Scientist: The target is a polymerase nucleotidyl transferase domain-containing protein from Clostridia, possibly just one domain of it: MAGTTAQERLTSVLRDFKRGVEEIYGHRLKRIVLYGSHARGDAREDSDVDILLILGDPVNSADERAKLSELILELCLEHDVVLSVLPIGESTYATGKQPFLRNVRREGVVVA

The starting binder is a nanobody: EVQLVESGGGLVQAGGSLRLSCVASGIDDDGKARAWYRQPPGNERDWVATIIGFEPLYADSVKGRFTVSRDNAKNTLYLQMNSLEPEDTATYYCWDGPNRIWGQGTLVTVSS

Predicted complex (target, then binder):
Amino acid sequence: MAGTTAQERLTSVLRDFKRGVEEIYGHRLKRIVLYGSHARGDAREDSDVDILLILGDPVNSADERAKLSELILELCLEHDVVLSVLPIGESTYATGKQPFLRNVRREGVVVA
Amino acid sequence: EVQLVESGGGLVQAGGSLRLSCVASGIDDDGKARAWYRQPPGNERDWVATIIGFEPLYADSVKGRFTVSRDNAKNTLYLQMNSLEPEDTATYYCWDGPNRIWGQGTLVTVSS
């Protein structure tokens, strides 16, 4: 079974996102994890692409979102998707006990 | 019952090749995320590769040497490992994203 158009669009935006964040962050980039409906495999065509971006500490979410805003906009327009990107520190991801983080560690699909 | 069973591990000399297989039962392979991880002796499990549809994503340490593929008709995920190095010694695990299940692992030992 060949990948579908939706699956091809998903992997294309993930590759482009990976390339973009590698350029912005270099070795500060630690992991990219897909979560939500696309990770579970129950996404619909209009589902957001939910991404947890794990970076070397320290991480200030507002500062990182500002660095990412142009890349996110470009990819959303190019691929006709909604990217929801959450930057987080490596230490918080590794040790955080919040239900959200536990769910991402359980359900998430590592893509970088 | 959903099960993943890895096979193809063994002892190989550095520079050699192995092909691992992961046969899934109890689910249909509809192109959703599957992955390979590995656990070197005395170390934590680490990501190797993810495939979504027929589109692969690789850890930098294996890029160009390893190829992940899937055969939906056989419900099987493959990992072709070329140019093996002693650092590739590990137990290799198959992972299915939607069901969040792991196989039992297959040991790969790369001797110098």
């Amino acid at each position: 079974m060949a990948g579908t158009t939706a699956q091809e669009r998903l992997t294309s935006v993930l590759r482009d996102f990976k390339r973009g964040v590698e350029e912005i962050y270099g070795h500060r980039l630690k992991r990219i994890v897909l979560y939500g409906s696309h990770a579970r495999g129950d996404a619909r065509e209009d589902s957001d692409v939910d991404i947890l971006l794990i970076l070397g500490d320290p991480v200030n979410s507002a500062d990182e979102r500002a660095k990412l805003s142009e890349l996110i906009l470009e990819l959303c327009l190019e691929h006709d998707v909604v990217l929801s990107v959450l930057p987080i520190g490596e230490s918080t991801y590794a040790t955080g006990k919040q239900p959200f983080l536990r769910n991402v560690r359980r359900e998430g699909v590592v893509v970088a | 019952e959903v099960q993943l069973v890895e096979s193809g591990g063994g002892l190989v000399q550095a520079g050699g090749s192995l092909r691992l297989s992961c046969v899934a039962s109890g689910i249909d392979d509809d192109g959703k995320a599957r992955a390979w991880y590995r656990q070197p002796p005395g170390n934590e499990r680490d990501w190797v590769a993810t495939i979504i549809g027929f589109e692969p994503l690789y850890a930098d340490s294996v890029k160009g040497r390893f190829t992940v593929s899937r055969d939906n008709a056989k419900n099987t995920l493959y990992l072709q490992m070329n140019s093996l190095e002693p650092e590739d010694t590990a137990t290799y695990y198959c992972w299915d994203g939607p069901n969040r299940i792991w196989g039992q692992g297959t040991l790969v030992t790369v001797s110098s």

With each chain numbered sequentially, without an antibody scheme, where do they meet?

Colleague: The structures are predicted, and every binding outcome is inferred from them, not measured. The binder's Ala33, Trp47, Thr50, Leu57 and Trp95 gather around a target strand running from Val109 to Ala112. CDR2 also lies against the target helix bearing Gln7, Thr11 and Arg15, while CDR3 reaches the target's Arg40, Arg106 and Glu107.

Scientist: What happens with phenylalanine in place of Gly53 in CDR2 and glutamate in place of Arg100 in CDR3?

Colleague: Predicted binding is weaker. Phe53 rests against target Gln7, which glycine only grazes. Glu100 trades a salt bridge with target Glu107 for one with Arg106, leaving like charges side by side. CDR2 also loses contacts with target Leu10 and Arg15. Neither replacement can be blamed alone.

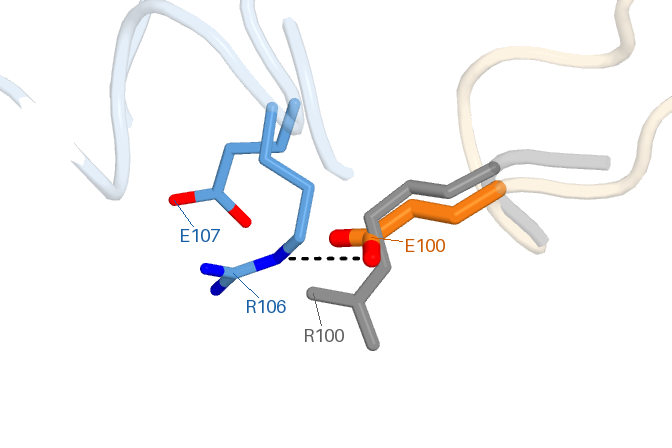
Glutamate in place of Arg100 near target Arg106 and Glu107, with the old side chain gray, the new one orange and target residues blue. Only one of the repeated predictions is pictured each time, with dashes for its possible hydrogen bonds; a bond that most other predictions lack is treated as absent in the text.

Scientist: And serine in place of Ile52 with aspartate in place of Glu55, both in CDR2?

Colleague: The pair is predicted to destabilize the complex greatly. In the parent sequence, Ile52 lies against target Leu10 and Thr11, and Glu55 forms a salt bridge with target Arg15. Shorter side chains may not reach, but the variant has no reliable pose to confirm this.

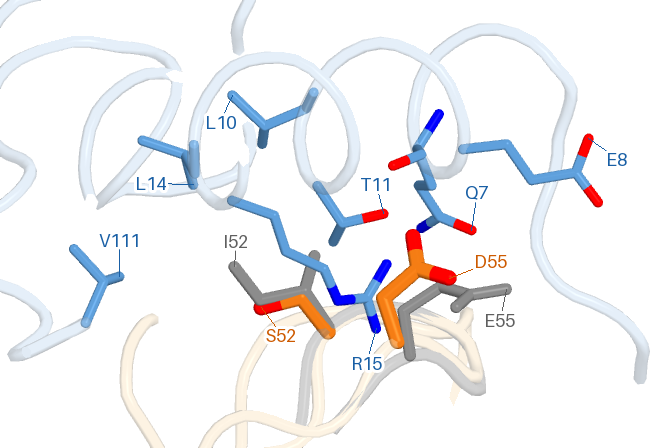
Serine in place of Ile52 and aspartate in place of Glu55, overlaid on the parent's pose near target Leu10, Thr11 and Arg15.

Scientist: What about valine in place of Gly97, in CDR3?

Colleague: Predicted binding is much weaker. Glycine just brushes target Ala39, whereas valine presses on target Val109, as binder Thr50 now does. Binder Trp95 loses its hold there and Tyr58 its backbone hydrogen bond to target Lys18, suggesting that valine displaces its neighbors.

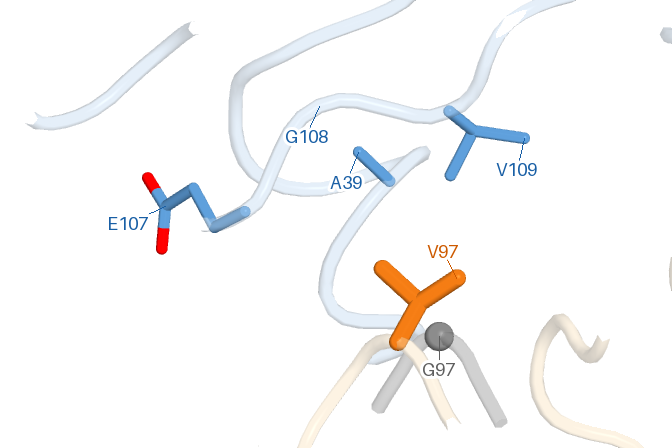
Valine in place of Gly97, near target Ala39 and Val109.

Scientist: Serine in place of Gly53, together with methionine in place of Gly97?

Colleague: Again, predicted binding is far weaker. Both glycines make only glancing contact, and the variant cannot be placed confidently, so the cause is unclear.

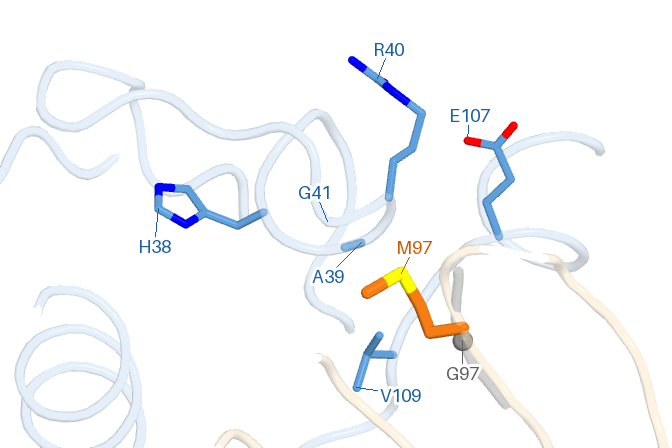
Methionine in place of Gly97, near target Ala39, Arg40 and Val109.

Scientist: How does tyrosine in place of Gly53 fare?

Colleague: It is predicted to stabilize the complex, and this variant becomes the parent sequence. The ring settles against target Gln7, plausibly covering surface that glycine leaves open. The CDR2 contacts lost in the phenylalanine and glutamate variant disappear here too, so those losses alone do not decide the outcome.

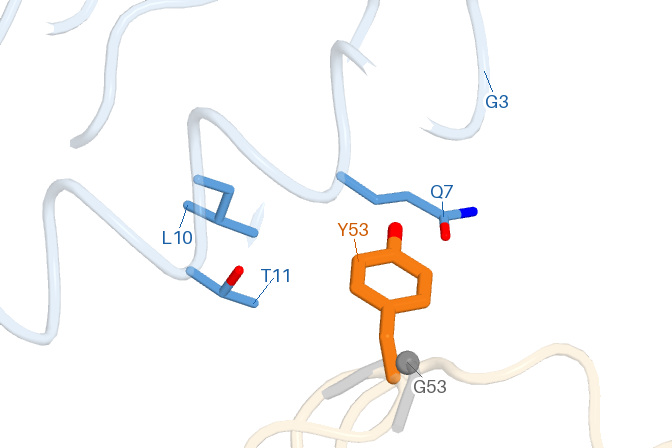
Tyrosine in place of Gly53, near target Gln7, Leu10 and Thr11.

Scientist: What of glutamine in place of Gly97 plus leucine in place of Arg100?

Colleague: Predicted binding is stronger, and both join the parent sequence. Gln97 reaches target Arg40 and Val109 and hydrogen-bonds to the backbone of Glu107. Leu100 gives up the salt bridge to target Glu107 but still touches it, and removes a positive charge beside target Arg106. Binder Lys32 loses its hydrogen bond to target Gly41. The gain could come from either replacement or both.

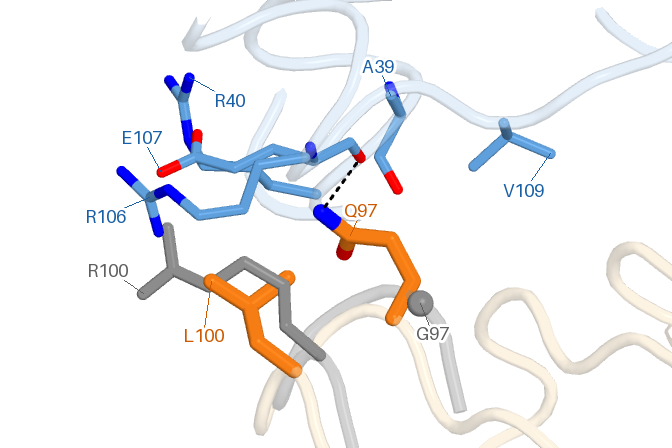
Glutamine in place of Gly97 and leucine in place of Arg100, near target Arg40, Arg106, Glu107 and Val109.

Scientist: And glycine in place of Ile52?

Colleague: Predicted binding is much weaker, with no dependable pose. Ile52 now only skims target Leu10, Thr11, Leu34 and His38, but its bulk may fill space between them or steady CDR2, which glycine would loosen.

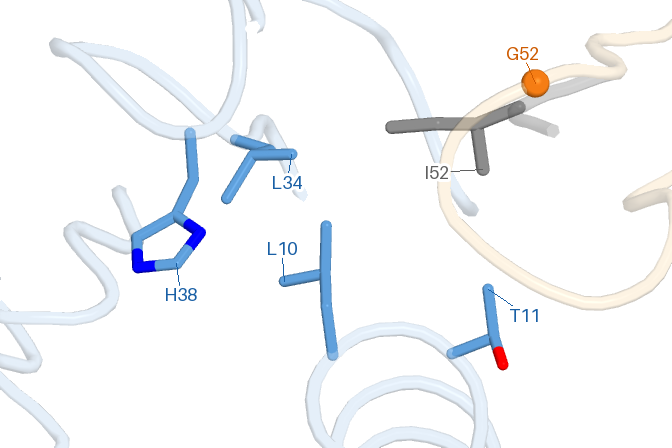
Glycine in place of Ile52, overlaid on the parent's pose near target Leu10, Thr11, Leu34 and His38.

Scientist: Methionine in place of Leu100?

Colleague: That is predicted to destabilize the complex. Both side chains lean on target Glu107, so the contacts do not explain the difference.

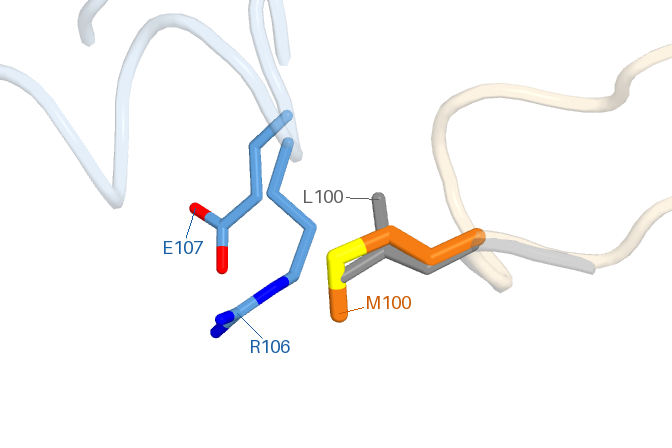
Methionine in place of Leu100, near target Arg106 and Glu107.

Scientist: In CDR2, what about arginine in place of Thr50 with histidine in place of Tyr53?

Colleague: Predicted binding is far weaker, and the pose is uncertain. The parent's Thr50 hydrogen-bonds to the backbone of target Val110, where a long, charged arginine may not fit. Losing tyrosine's contact with target Gln7 could also matter.

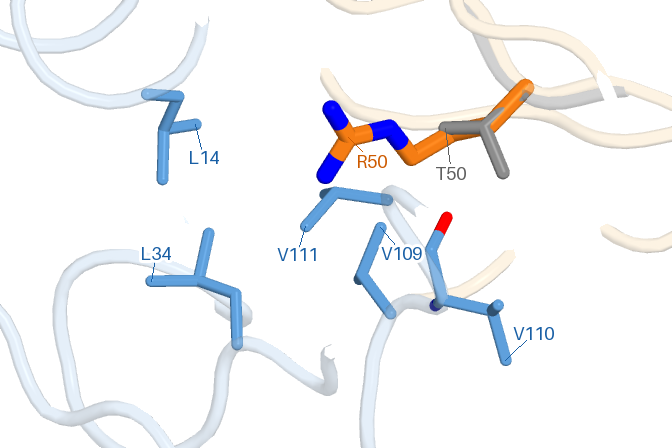
Arginine in place of Thr50, overlaid on the parent's pose near target Val109, Val110 and Val111.

Scientist: What does histidine in place of Gln97 do?

Colleague: It is predicted to destabilize the complex markedly. Histidine still contacts target Arg40 and Val109, but hydrogen-bonds to the backbone of Ala39 instead of Glu107, and binder Trp95 loses contact with Glu107. The rigid ring probably cannot reproduce glutamine's geometry.

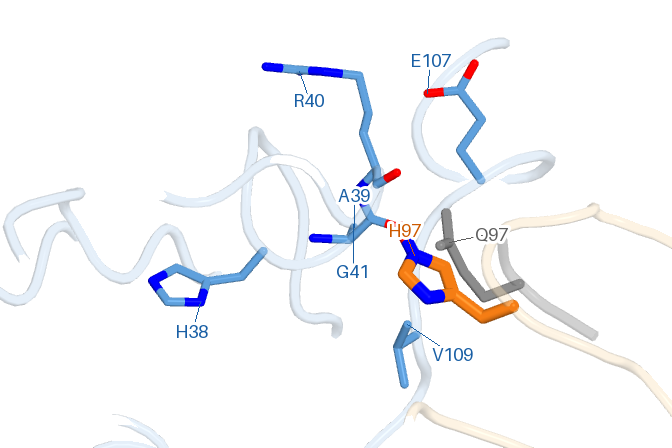
Histidine in place of Gln97, near target Ala39, Arg40, Glu107 and Val109.

Scientist: And methionine in place of Tyr53?

Colleague: Predicted binding is much weaker. Methionine still meets target Gln7, and binder Pro56 regains a backbone hydrogen bond to target Arg15, but binder Glu55 again sits near the like-charged target Glu8. That repulsion or the missing ring may contribute.

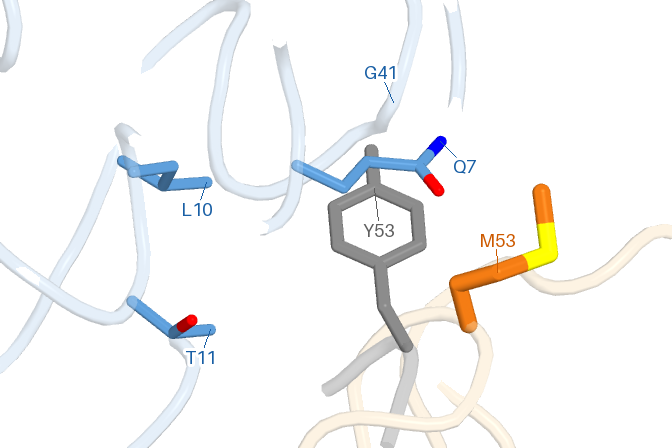
Methionine in place of Tyr53, near target Gln7, Leu10 and Thr11.

Scientist: Leucine in place of Tyr58, further along CDR2?

Colleague: Predicted binding is essentially unchanged, and tyrosine stays. Either residue only grazes target Lys18, so this side chain seems to contribute little.

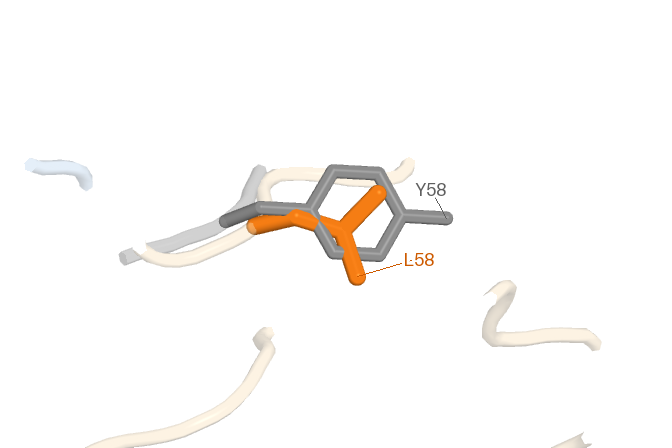
Leucine in place of Tyr58, with no target residue close enough to draw.

Scientist: How about histidine in place of Leu100?

Colleague: Predicted binding is far weaker. Histidine keeps the contact with target Glu107 and even adds a hydrogen bond to it, so the contacts offer no clear explanation.

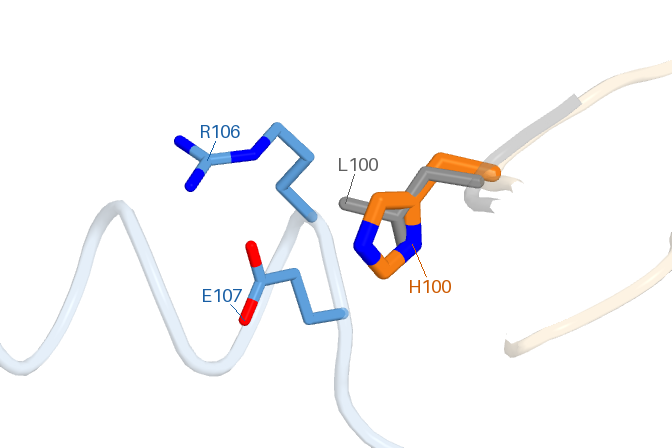
Histidine in place of Leu100, near target Arg106 and Glu107.

Scientist: And leucine in place of Gln97?

Colleague: It is predicted to destabilize the complex severely, leaving no trustworthy pose. Leucine's side chain cannot make glutamine's hydrogen bond to the backbone of target Glu107, a bond that histidine at this position also lacks.

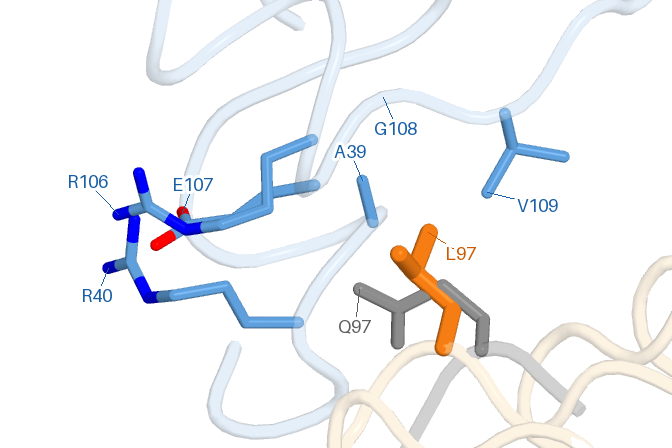
Leucine in place of Gln97, near target Arg40, Glu107 and Val109.

Scientist: What happens with phenylalanine in place of Leu57, in CDR2?

Colleague: Predicted binding is stronger, and the replacement enters the parent sequence. Leucine touches target Val111, while the larger ring reaches Leu14 too, apparently filling hydrophobic space between strand and helix. Binder Ile52 also closes in on target Thr11 and Val109, and binder Lys63 no longer sits near the like-charged target Lys18.

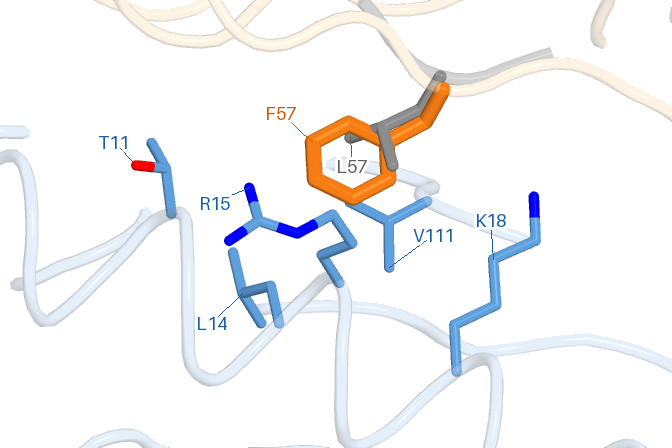
Phenylalanine in place of Leu57, near target Leu14 and Val111.

Scientist: And phenylalanine in place of Ala33, in CDR1, with asparagine in place of Tyr58?

Colleague: Predicted binding is weaker. Phe33 extends beyond alanine's partner, target Val109, to Leu10, His38 and Ala39, while Asn58 keeps the backbone hydrogen bond that Tyr58 now makes to target Lys18. The ring may crowd the site, though its effect is not isolated.

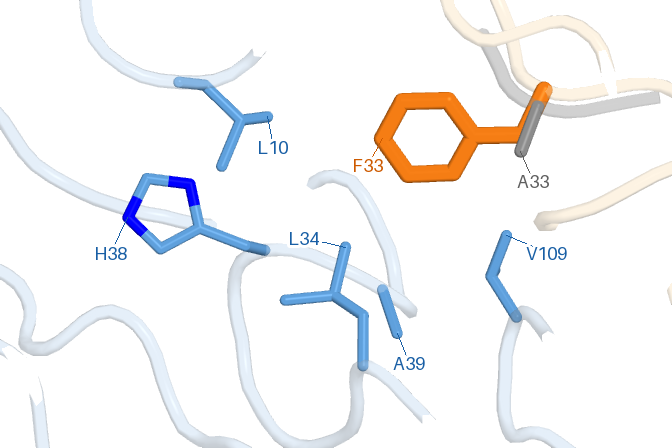
Phenylalanine in place of Ala33, near target Leu10, His38, Ala39 and Val109.

Scientist: Glycine in place of Asp29, also in CDR1?

Colleague: Predicted binding is about the same, so aspartate remains. Neither residue makes lasting contact with the target.

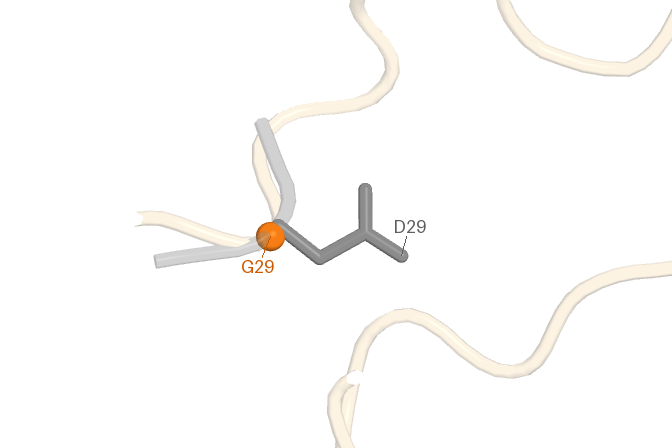
Glycine in place of Asp29, with no target residue near enough to show.

Scientist: What about arginine in place of Tyr53 with tyrosine in place of Leu100?

Colleague: Together they are predicted to destabilize the complex. Contacts with target Gln7 and Glu107 persist, and Arg53 adds a salt bridge to target Glu8. However, binder Ile52 parts from target Val109, and binder Trp95 from Glu107, which may outweigh the new charge pair.

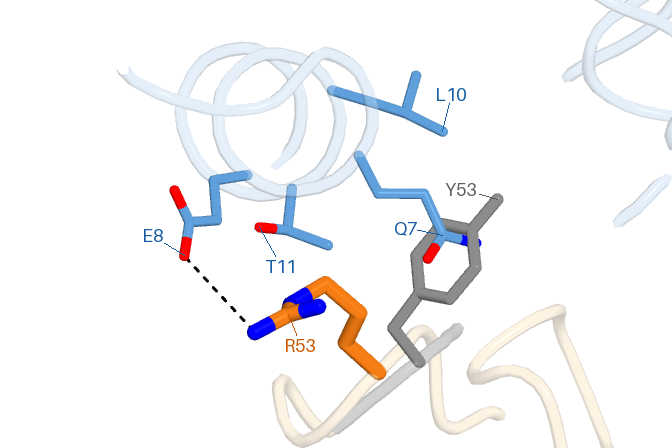
Arginine in place of Tyr53, near target Gln7 and Glu8.

Scientist: And arginine in place of Lys32, in CDR1?

Colleague: Predicted binding holds steady, and lysine is kept. Both rest on target Gly41, and arginine's added hydrogen bond to the backbone of target Arg40 brings no evident benefit.

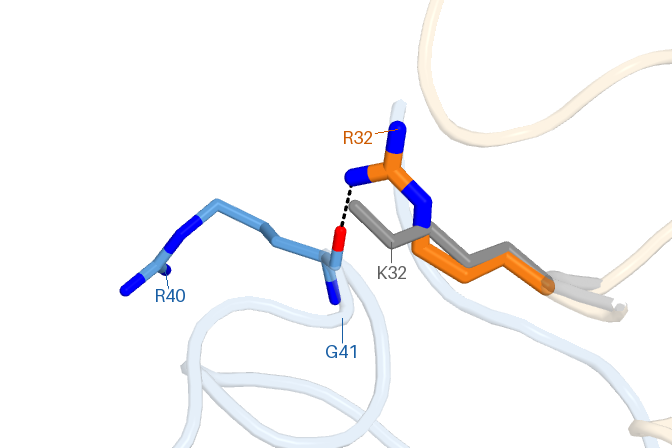
Arginine in place of Lys32, near target Arg40 and Gly41.

Scientist: Which design comes out best overall?

Colleague: The one carrying Tyr53, Phe57, Gln97 and Leu100, whose predicted binding is much stronger than the starting nanobody's, with a confidently modelled interface: EVQLVESGGGLVQAGGSLRLSCVASGIDDDGKARAWYRQPPGNERDWVATIIYFEPFYADSVKGRFTVSRDNAKNTLYLQMNSLEPEDTATYYCWDQPNLIWGQGTLVTVSS

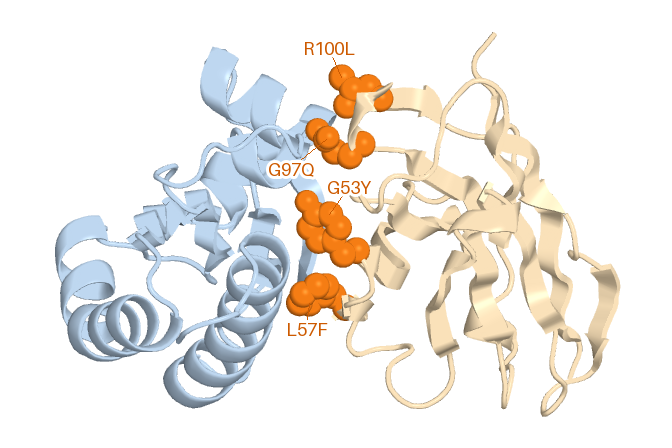
The whole final complex, with the target pale blue, the binder pale orange and side chains that differ from the start as orange spheres.

Scientist: So what does this target want from a binder?

Colleague: The predictions favor a grip on the target strand from Val109 to Ala112, with nonpolar contact from the binder's Ala33, Trp47, Ile52 and Trp95, and hydrogen bonds from Trp47 and Thr50 to the strand's backbone. Salt bridges join binder Asp46 to target Arg31 and binder Glu55 to target Arg15.

Around that core, they favor tyrosine at 53 against target Gln7, and phenylalanine at 57 spanning target Leu14 and Val111. In CDR3, they favor glutamine at 97, whose amide reaches the backbone of target Glu107, and leucine over methionine or histidine at 100.

They disfavor shrinking binder Ile52 or putting valine, leucine or histidine at 97. Bulky residues at 33 and 50 look risky, though only on evidence from paired replacements, while 29, 32 and 58 tolerate the single replacements tried. An extra hydrogen bond or salt bridge does not by itself ensure stronger predicted binding.